# Substitutions in an antibody Fv against the RRP5 S1 domain

A glutamate on a short loop is the most distinctive residue of this site: in the starting model, the antibody meets it with a salt bridge, a side-chain hydrogen bond and a backbone pairing. It belongs to our target, an S1 motif domain of the rRNA biogenesis protein RRP5 from Arabidopsis thaliana.

Target sequence: NSVVHGYVCNLIENGCFVRFLGRLTGFAPRSKAIDDPKADVSESFFVGQSVRANIVDVNQEKSRITLSLK

Starting design: VH: EVQLVQSGAEVKKPGASVKVSCKASGYTFTKYLMHWVRQAPGQGLEWIGGISPRNGETKYRRKFQGRVTMTADTSTSTVYMELSSLRSEDTAVYYCTRILSVDSPNYLAYWGQGTLVTVSS VL: DVQVTQSPSSLSASVGDRVTITCRSSQSVINRNGILLLSWYLHKPGKAPQLLIYGADYLQSGVPDRFSGSGSGTDFTLTISSLQPEDFATYYCLQSLKDPLTFGQGTKVEIK

Modelled complex:
Amino acid sequence: NSVVHGYVCNLIENGCFVRFLGRLTGFAPRSKAIDDPKADVSESFFVGQSVRANIVDVNQEKSRITLSLK
Amino acid sequence: EVQLVQSGAEVKKPGASVKVSCKASGYTFTKYLMHWVRQAPGQGLEWIGGISPRNGETKYRRKFQGRVTMTADTSTSTVYMELSSLRSEDTAVYYCTRILSVDSPNYLAYWGQGTLVTVSS
Amino acid sequence: DVQVTQSPSSLSASVGDRVTITCRSSQSVINRNGILLLSWYLHKPGKAPQLLIYGADYLQSGVPDRFSGSGSGTDFTLTISSLQPEDFATYYCLQSLKDPLTFGQGTKVEIK
Repeated sequence: NSVVHGYVCNLIENGCFVRFLGRLTGFAPRSKAIDDPKADVSESFFVGQSVRANIVDVNQEKSRITLSLK
Repeated sequence: EVQLVQSGAEVKKPGASVKVSCKASGYTFTKYLMHWVRQAPGQGLEWIGGISPRNGETKYRRKFQGRVTMTADTSTSTVYMELSSLRSEDTAVYYCTRILSVDSPNYLAYWGQGTLVTVSS
Repeated sequence: DVQVTQSPSSLSASVGDRVTITCRSSQSVINRNGILLLSWYLHKPGKAPQLLIYGADYLQSGVPDRFSGSGSGTDFTLTISSLQPEDFATYYCLQSLKDPLTFGQGTKVEIK
């Protein structure tokens, strides 16, 4: 449950990809990024945007990092 | 709700052309790339090409270059795929499909119901 | 072109079985932002394909959690933890890092 600083490197309907610590990429699902279930993620975030994220899960087996932007 | 509704089945003779439509609704049509994928009987899925509805820019798989044309009509939120010089091996179900992202990555999340094109003499 | 090879081409299984399908790409599908351009699809005759997994291991909305994905670089796995009657279908992986977009040849999962 660490706080990290990074930037949105890509946006999809399902959430934000965030690059941090130079070389790591995590994913913030839309449920952990925006409150409005009908809103388009691209209306709340943009590629290149600096964000503060919490690491909510690390799956070492899959090399997957799950983030919250809330 | 995102919907992609395709035109109905077509029967064509070799050498003819077919134009399949894909009407989109439930989202901002110009924001997302549209791709076309086909499946011939007994075969796997095959990517044909894609189009940006914003500016009409296209990319085609090399084997279809020169025979396929994709267009977008923003006033009707419709993408078209035209395949010319039809051969029997072009018999397939043709799908339009929209990606998850505004630009990339290309994850094919939404699919039309498919259009059967039969090419027979 | 990037070649994508699935294994096995077909398999027979019973309801409740654990099923594993592999996908191998001839080159890495990681883009410069560390995003995996590998996705998995389910396809039944007469129906449109359905996206199951995006980014190699993220579950698409509405897809049951018995489906999972894993892998990195060139070697990827789709797992169905407990096969259900509606899961008998053909499964495809897709690399979408480089044009042309290329699907694996498919894996047909049949009832035993």

Every structure and binding outcome here comes from computation rather than experiment. Numbering is sequential along each chain. Binder residues carry the label VH or VL, and unlabelled residues are the target's.

At the start, VH Arg98, VH Leu100 and VH Tyr110 surround that glutamate, target Glu13, while CDR-H1 reaches Asp40 and Ser42. VL covers the target's strands, including Asn10, Phe17, Phe27 and Arg64.

## Trial 1: VL I35K + VL Y58F

The predicted effect of VL I35K + VL Y58F is to weaken binding greatly, so the starting design stays. Originally, VL Ile35 in CDR-L1 rests against target Asn10 and Phe17, and VL Tyr58 in CDR-L2 against Phe27 and Arg64. The variant cannot be placed reliably. A charge beside Phe17 may be costly, but so may the missing hydroxyl.

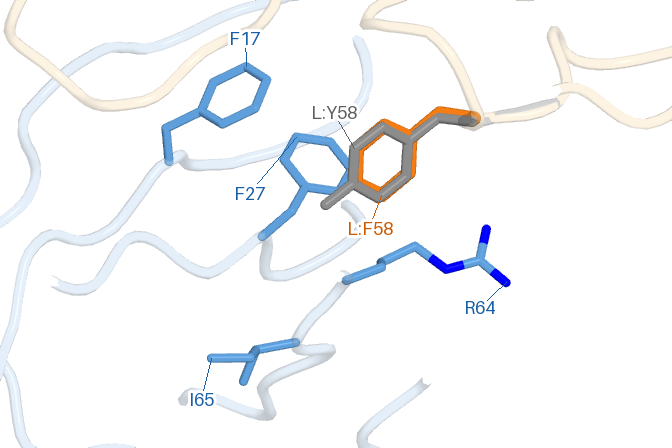
VL Y58F is laid onto the earlier pose near target Phe27 and Arg64, with the old side chain gray, the new one orange and target residues blue. Here and below, any dashes link polar atoms that lie close in one sampled model; the text counts only contacts that most of the models share.

## Trial 2: VL D57T + VL Y58N

Modelled binding by the VL D57T + VL Y58N variant trails far behind that of the start. VL Asp57 ordinarily lies against target Lys62 and has a backbone hydrogen bond with Arg64. No dependable pose emerges, perhaps because CDR-L2 loses both an acid near these basic residues and a ring against Phe27.

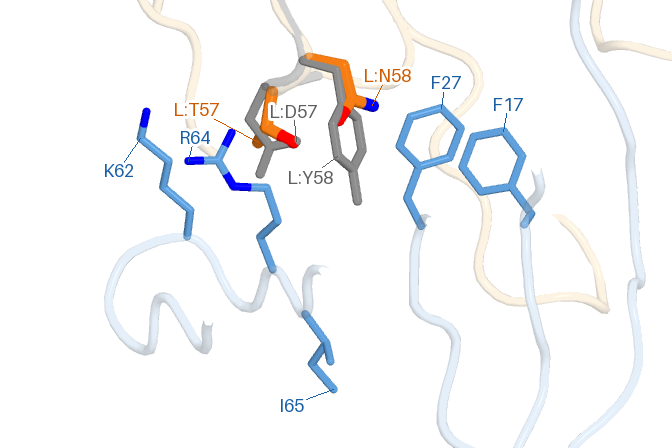
VL D57T + VL Y58N is overlaid on the earlier pose beside target Phe27, Lys62 and Arg64.

## Trial 3: VH K31R + VL R32D

The computed interaction between the target and the VH K31R + VL R32D variant is essentially unaffected, and the start is retained. In CDR-H1, VH Arg31 keeps the lysine's hydrogen bond to target Ser42 but moves the salt bridge from Asp40 to Glu43, plausibly an even trade. VL position 32 only grazes Arg19 with either charge.

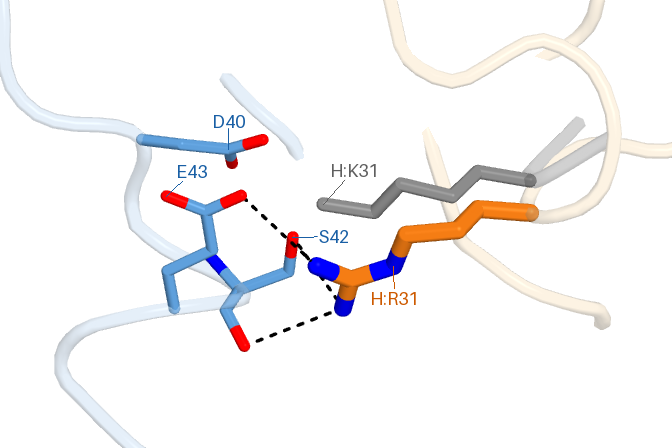
VH K31R is shown with target Asp40, Ser42 and Glu43.

## Trial 4: VH Y32R + VH L100M

With VH Y32R + VH L100M in place, predicted binding rises, making this the best design so far. Where VH Tyr32 offers a hydrogen bond to target Asp40, arginine forms salt bridges with both Asp40 and Glu13. In CDR-H3, VH Met100 preserves leucine's packing against Ile12 and Asn14 and its backbone pairing with Glu13. Charge matching is the likelier explanation, although neither substitution is tested alone.

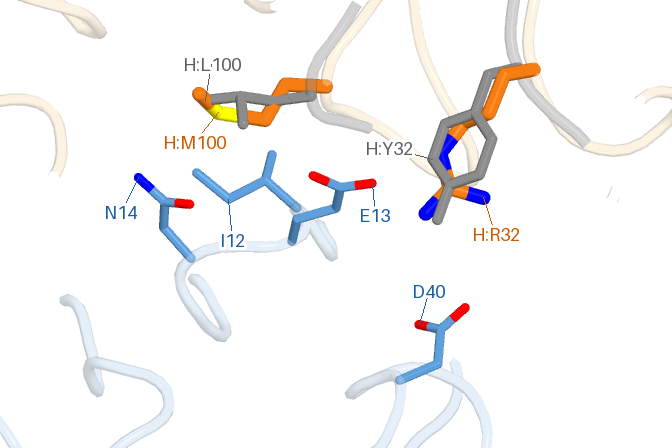
VH Y32R + VH L100M appears beside target Ile12, Glu13, Asn14 and Asp40.

## Trial 5: VH S101F + VL S61L

The VH S101F + VL S61L variant looks, in prediction, like a far worse binder than the best design so far. Both serines have only marginal contact: VH Ser101 with target Leu11 and Ile12, VL Ser61 with Asn14. The variant's placement is uncertain, so the contacts do not explain the loss.

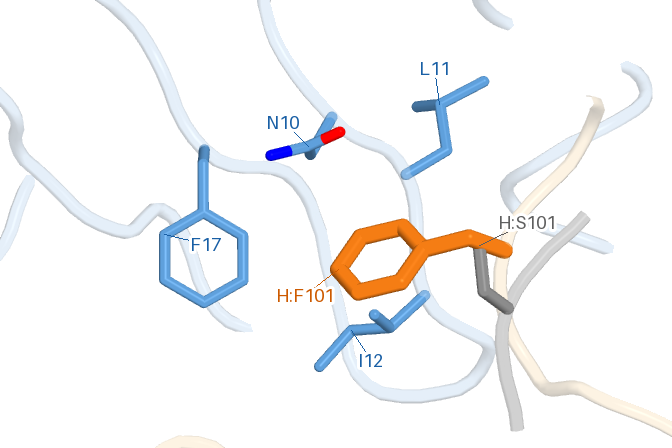
VH S101F is shown near target Asn10, Leu11, Ile12 and Phe17.

## Trial 6: VH N106I + VL I35H

VH N106I + VL I35H is expected to weaken binding sharply. VL His35 still lies against target Asn10 and Phe17 and adds a hydrogen bond to Asn10, while VH position 106 has no lasting contact before or after. Elsewhere, polar contacts to Glu43 and Arg19 appear, and VL Asp57 leaves Lys62. Extra polar contacts evidently guarantee nothing. Histidine may suit Phe17 less well than isoleucine does, or VH Asn106 may help shape CDR-H3.

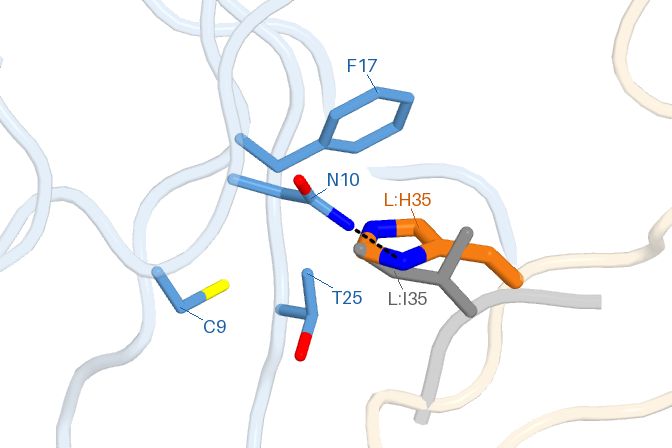
VL I35H is drawn with target Cys9, Asn10, Phe17 and Thr25.

## Trial 7: VH S101V + VL Y54Q

Predicted binding by the VH S101V + VL Y54Q variant falls far short of the best design so far. VL Tyr54, a framework residue, covers target Ile12 and Asn14 and hydrogen-bonds to the latter. The variant has no trustworthy pose. Glutamine may lack the broad surface needed here, while a branched valine could disturb CDR-H3.

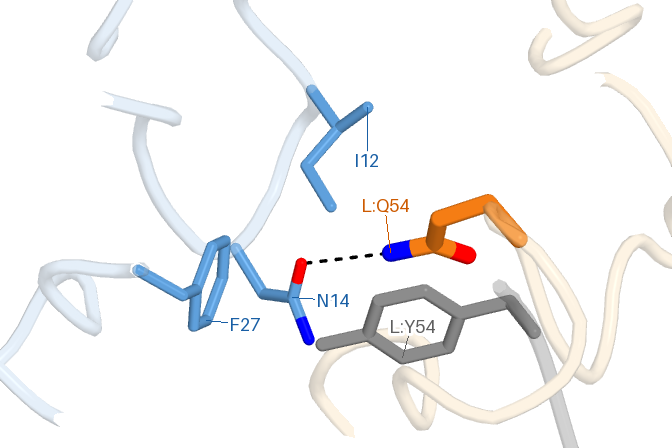
VL Y54Q appears with target Ile12, Asn14 and Phe27.

## Trial 8: VH R32N + VL I35F

The modelled interaction between the target and the VH R32N + VL I35F variant suffers badly. Neutral asparagine cannot reproduce the salt bridges from VH Arg32 to target Glu13 and Asp40. Phenylalanine keeps VL position 35 hydrophobic but may fit poorly against Asn10 and Phe17. With the pose unresolved, both explanations are tentative.

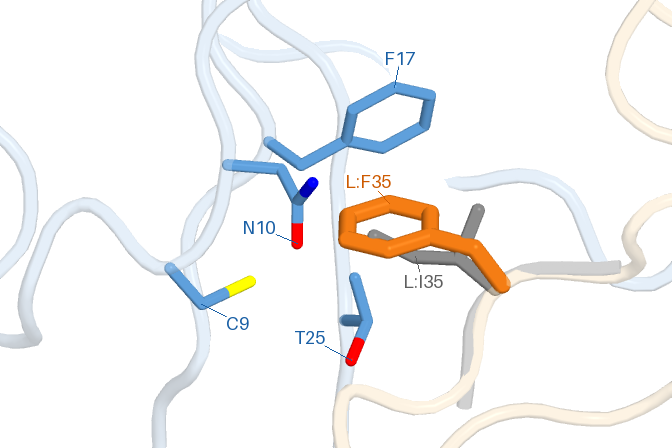
VL I35F is superimposed on the earlier pose near target Asn10 and Phe17.

## Trial 9: VH S104Q + VL Y58Q

With VH S104Q + VL Y58Q in place, computed binding falls steeply. In the best design so far, VL Tyr58 spans target Phe17, Phe27 and Arg64. Glutamine reaches only Phe27, and neighbouring VL Asp57 loses Lys62. VH Gln104 merely brushes Asn10, as the serine does, along with Leu11. Reduced aromatic packing is the most apparent candidate for the loss.

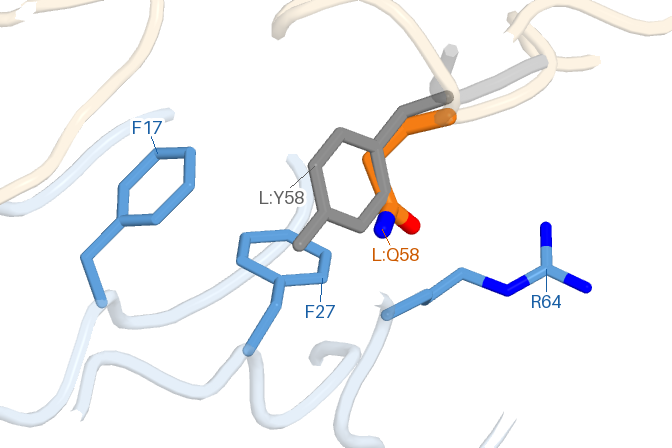
VL Y58Q is shown beside target Phe17, Phe27 and Arg64.

## Trial 10: VH S101I + VH N106V

The VH S101I + VH N106V variant is predicted to be a much poorer binder than the best design so far. VH Ile101 settles against target Leu11 and Ile12, which serine only skims, and VL Ser70 gains contact with Lys62. VH position 106 still has no stable partner. These contacts do not explain the result, though two beta-branched residues might strain CDR-H3.

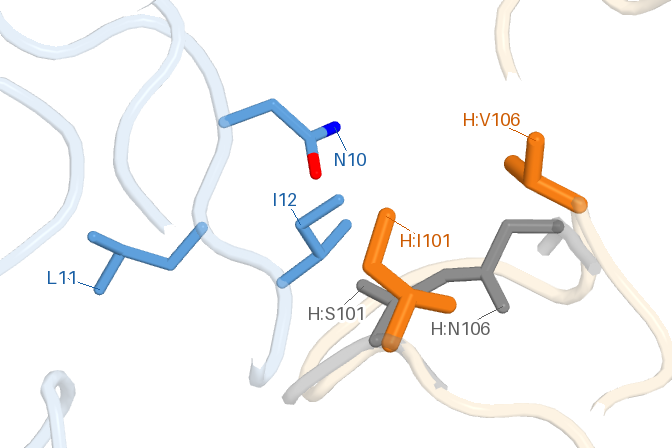
VH S101I + VH N106V is drawn near target Asn10, Leu11 and Ile12.

## Trial 11: VH S101I + VH Y110H

What VH S101I + VH Y110H does to predicted binding is weaken it severely. VH His110 retains tyrosine's hydrogen bond and packing with target Glu13, and VH Ile101 meets Ile12. VH Met100 gains packing on Glu13 as VL Asp57 loses Lys62. Sharing VH S101I with the previous trial makes that substitution a suspect, without isolating it.

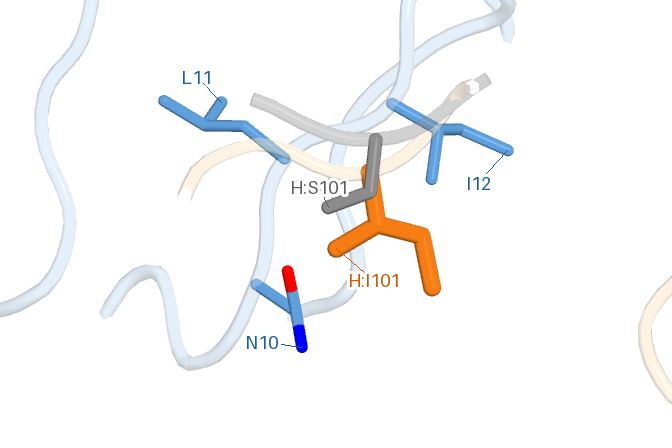
VH S101I appears alongside target Asn10, Leu11 and Ile12.

## Trial 12: VH M100L + VH V102M

Computed binding by the VH M100L + VH V102M variant surpasses that of the best design so far, and both substitutions carry forward with VH Arg32. The restored VH Leu100 makes the same contacts as methionine with target Ile12, Glu13 and Asn14. VH Met102 loses valine's backbone pairing with Leu11 and has no persistent contact, while VH Pro105 gains packing against Asn10. The contacts leave the improvement largely unexplained, though CDR-H3 may sit differently.

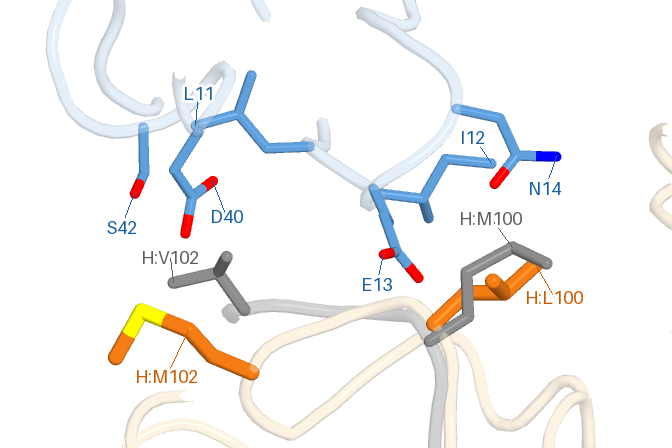
VH M100L + VH V102M is shown with target Leu11, Ile12, Glu13 and Asn14.

## Trial 13: VH L100I + VL Y58E

The predicted interaction between the target and the VH L100I + VL Y58E variant suffers heavily, and no reliable pose results. Glutamate could in principle pair with target Arg64, but it removes the ring that VL Tyr58 sets against Phe27. Isoleucine also branches closer to the VH backbone that pairs with Glu13. Either change could contribute.

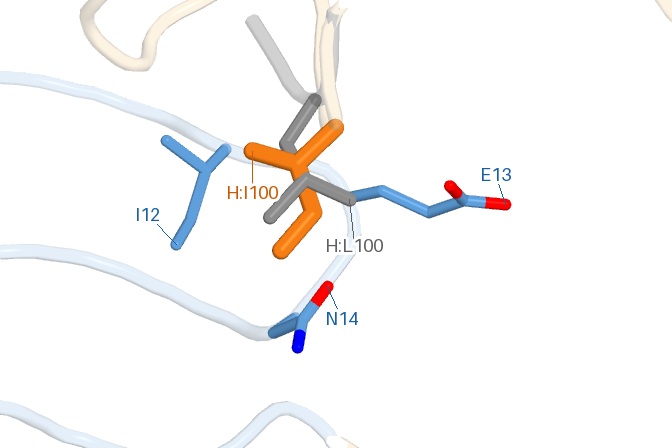
VH L100I is laid onto the earlier pose beside target Ile12, Glu13 and Asn14.

## Trial 14: VH R32Y + VH P105L

With VH R32Y + VH P105L in place, modelled binding stays about level, and neither is kept. VH Tyr32 gives up the salt bridge to target Asp40. VH Leu105 touches Asn10 and Phe17, where proline touches Asn10 and Ile12. CDR-H3 also gains hydrogen bonds to the Leu11 backbone and packing on Ser42, but loses a hydrogen bond to Asn10. Gains and losses may cancel.

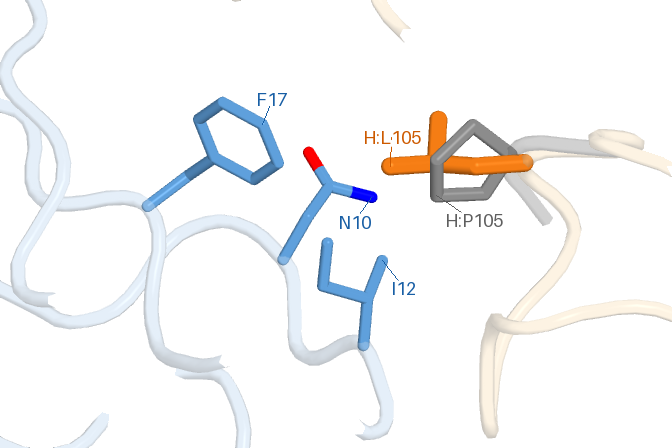
VH P105L is drawn beside target Asn10, Ile12 and Phe17.

## Trial 15: VH L100Y + VL Q60L

As modelled, the VH L100Y + VL Q60L variant looks like a far weaker binder than the best design so far. VH Tyr100 keeps leucine's contacts and adds packing on target Glu13, but VL Leu60 loses glutamine's hydrogen bond to Asn14. Although VH Met102 gains Leu11 and Ser42, packing lapses between VL Tyr54 and Asn14 and between VH Pro105 and Ile12. The missing bond or displacement by the larger ring may be responsible.

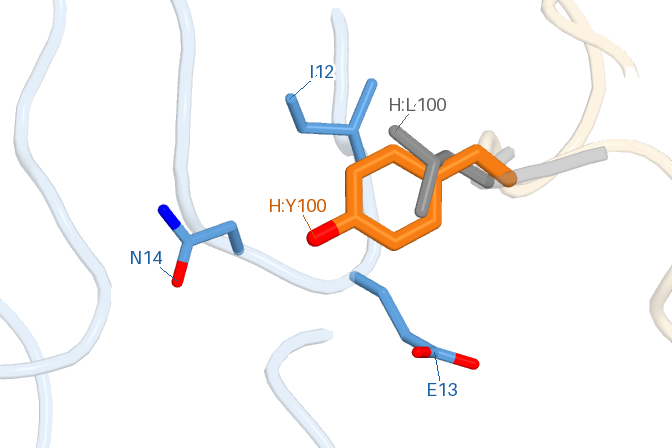
VH L100Y appears with target Ile12, Glu13 and Asn14.

## Trial 16: VH R32E + VL S61V

VH R32E + VL S61V is computed to weaken binding greatly. VH Glu32 loses the salt bridge to target Asp40 and finds no steady partner, while VL position 61 stays at the fringe of Asn14. Contacts from VH Pro105 to Ile12 and VL Gly69 to Lys62 also disappear. Repulsion from Glu13 and Asp40 is a reasonable inference.

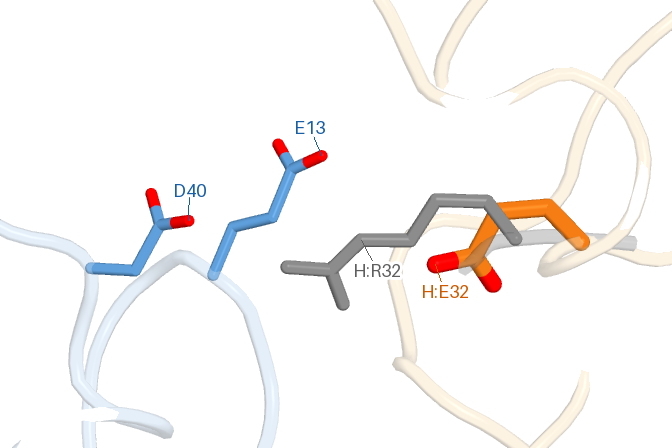
VH R32E is shown near target Glu13 and Asp40.

## Trial 17: VH S101Y + VL R32G

Expected binding by the VH S101Y + VL R32G variant lags far behind that of the best design so far. Little direct contact is at stake, since VH Ser101 only grazes target Leu11 and Ile12, as VL Arg32 does Arg19. The variant lacks a convincing pose. Tyrosine might reshape CDR-H3, or glycine might loosen CDR-L1.

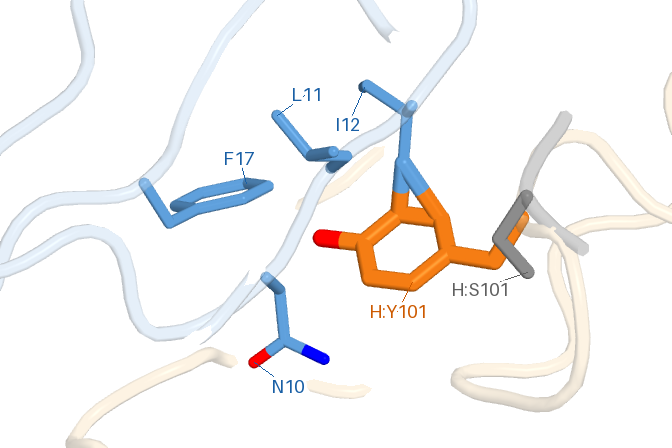
VH S101Y is drawn with target Asn10, Leu11, Ile12 and Phe17.

## Trial 18: VL Y54R + VL Y58I

The interaction between the target and the VL Y54R + VL Y58I variant is predicted to suffer greatly, so neither is kept. Together the two tyrosines cover target Ile12, Asn14, Phe27 and Arg64. Their replacements yield no dependable placement, plausibly because both rings vanish and a charge arrives at a largely nonpolar patch.

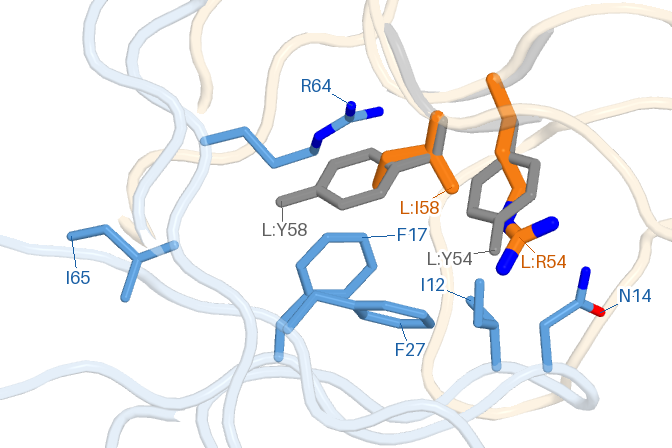
VL Y54R + VL Y58I is overlaid on the earlier pose near target Ile12, Asn14, Phe27 and Arg64.

## The final design

The best design overall comes from trial 12 and differs from the start by VH Y32R + VH V102M. It is predicted to bind far better than the start, with moderate confidence in the modelled interface.

Final design: VH: EVQLVQSGAEVKKPGASVKVSCKASGYTFTKRLMHWVRQAPGQGLEWIGGISPRNGETKYRRKFQGRVTMTADTSTSTVYMELSSLRSEDTAVYYCTRILSMDSPNYLAYWGQGTLVTVSS VL: DVQVTQSPSSLSASVGDRVTITCRSSQSVINRNGILLLSWYLHKPGKAPQLLIYGADYLQSGVPDRFSGSGSGTDFTLTISSLQPEDFATYYCLQSLKDPLTFGQGTKVEIK

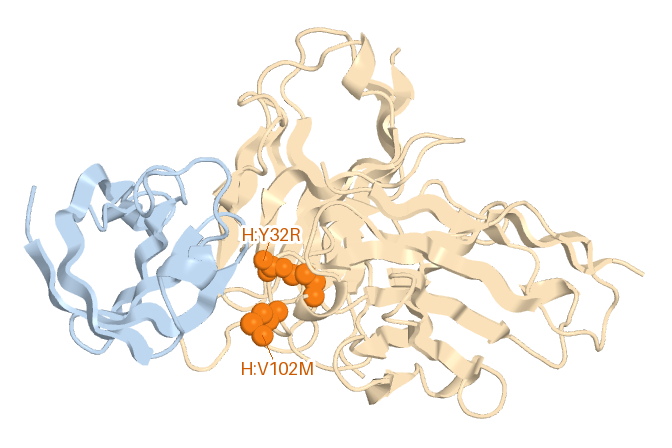
The whole final complex shows the target in pale blue and the binder in pale orange, with the side chains of VH Y32R + VH V102M as orange spheres.

## What this target wants from a binder

Because substitutions come in pairs, preferences at single positions remain inferences. Opposite target Glu13 and Asp40, the predictions favor positive charge: VH Arg98, lysine or arginine at VH position 31, and VH Arg32, although tyrosine there is tolerated alongside VH P105L. Around Ile12, Glu13 and Asn14, they favor leucine or methionine at VH position 100, with hydrogen bonds from VH Tyr110 and VL Gln60. Methionine is favored at VH position 102 in the company of VH Leu100.

Across the target's strands, the predictions favor hydrophobic packing: VL Ile35 against Phe17, and the rings of VL Tyr54 and VL Tyr58 over Ile12, Phe27 and Arg64. They argue against replacing these residues, putting an acid at VH position 32, enlarging VH Ser101 or giving VH position 106 a branched hydrophobic side chain, even when new contacts appear.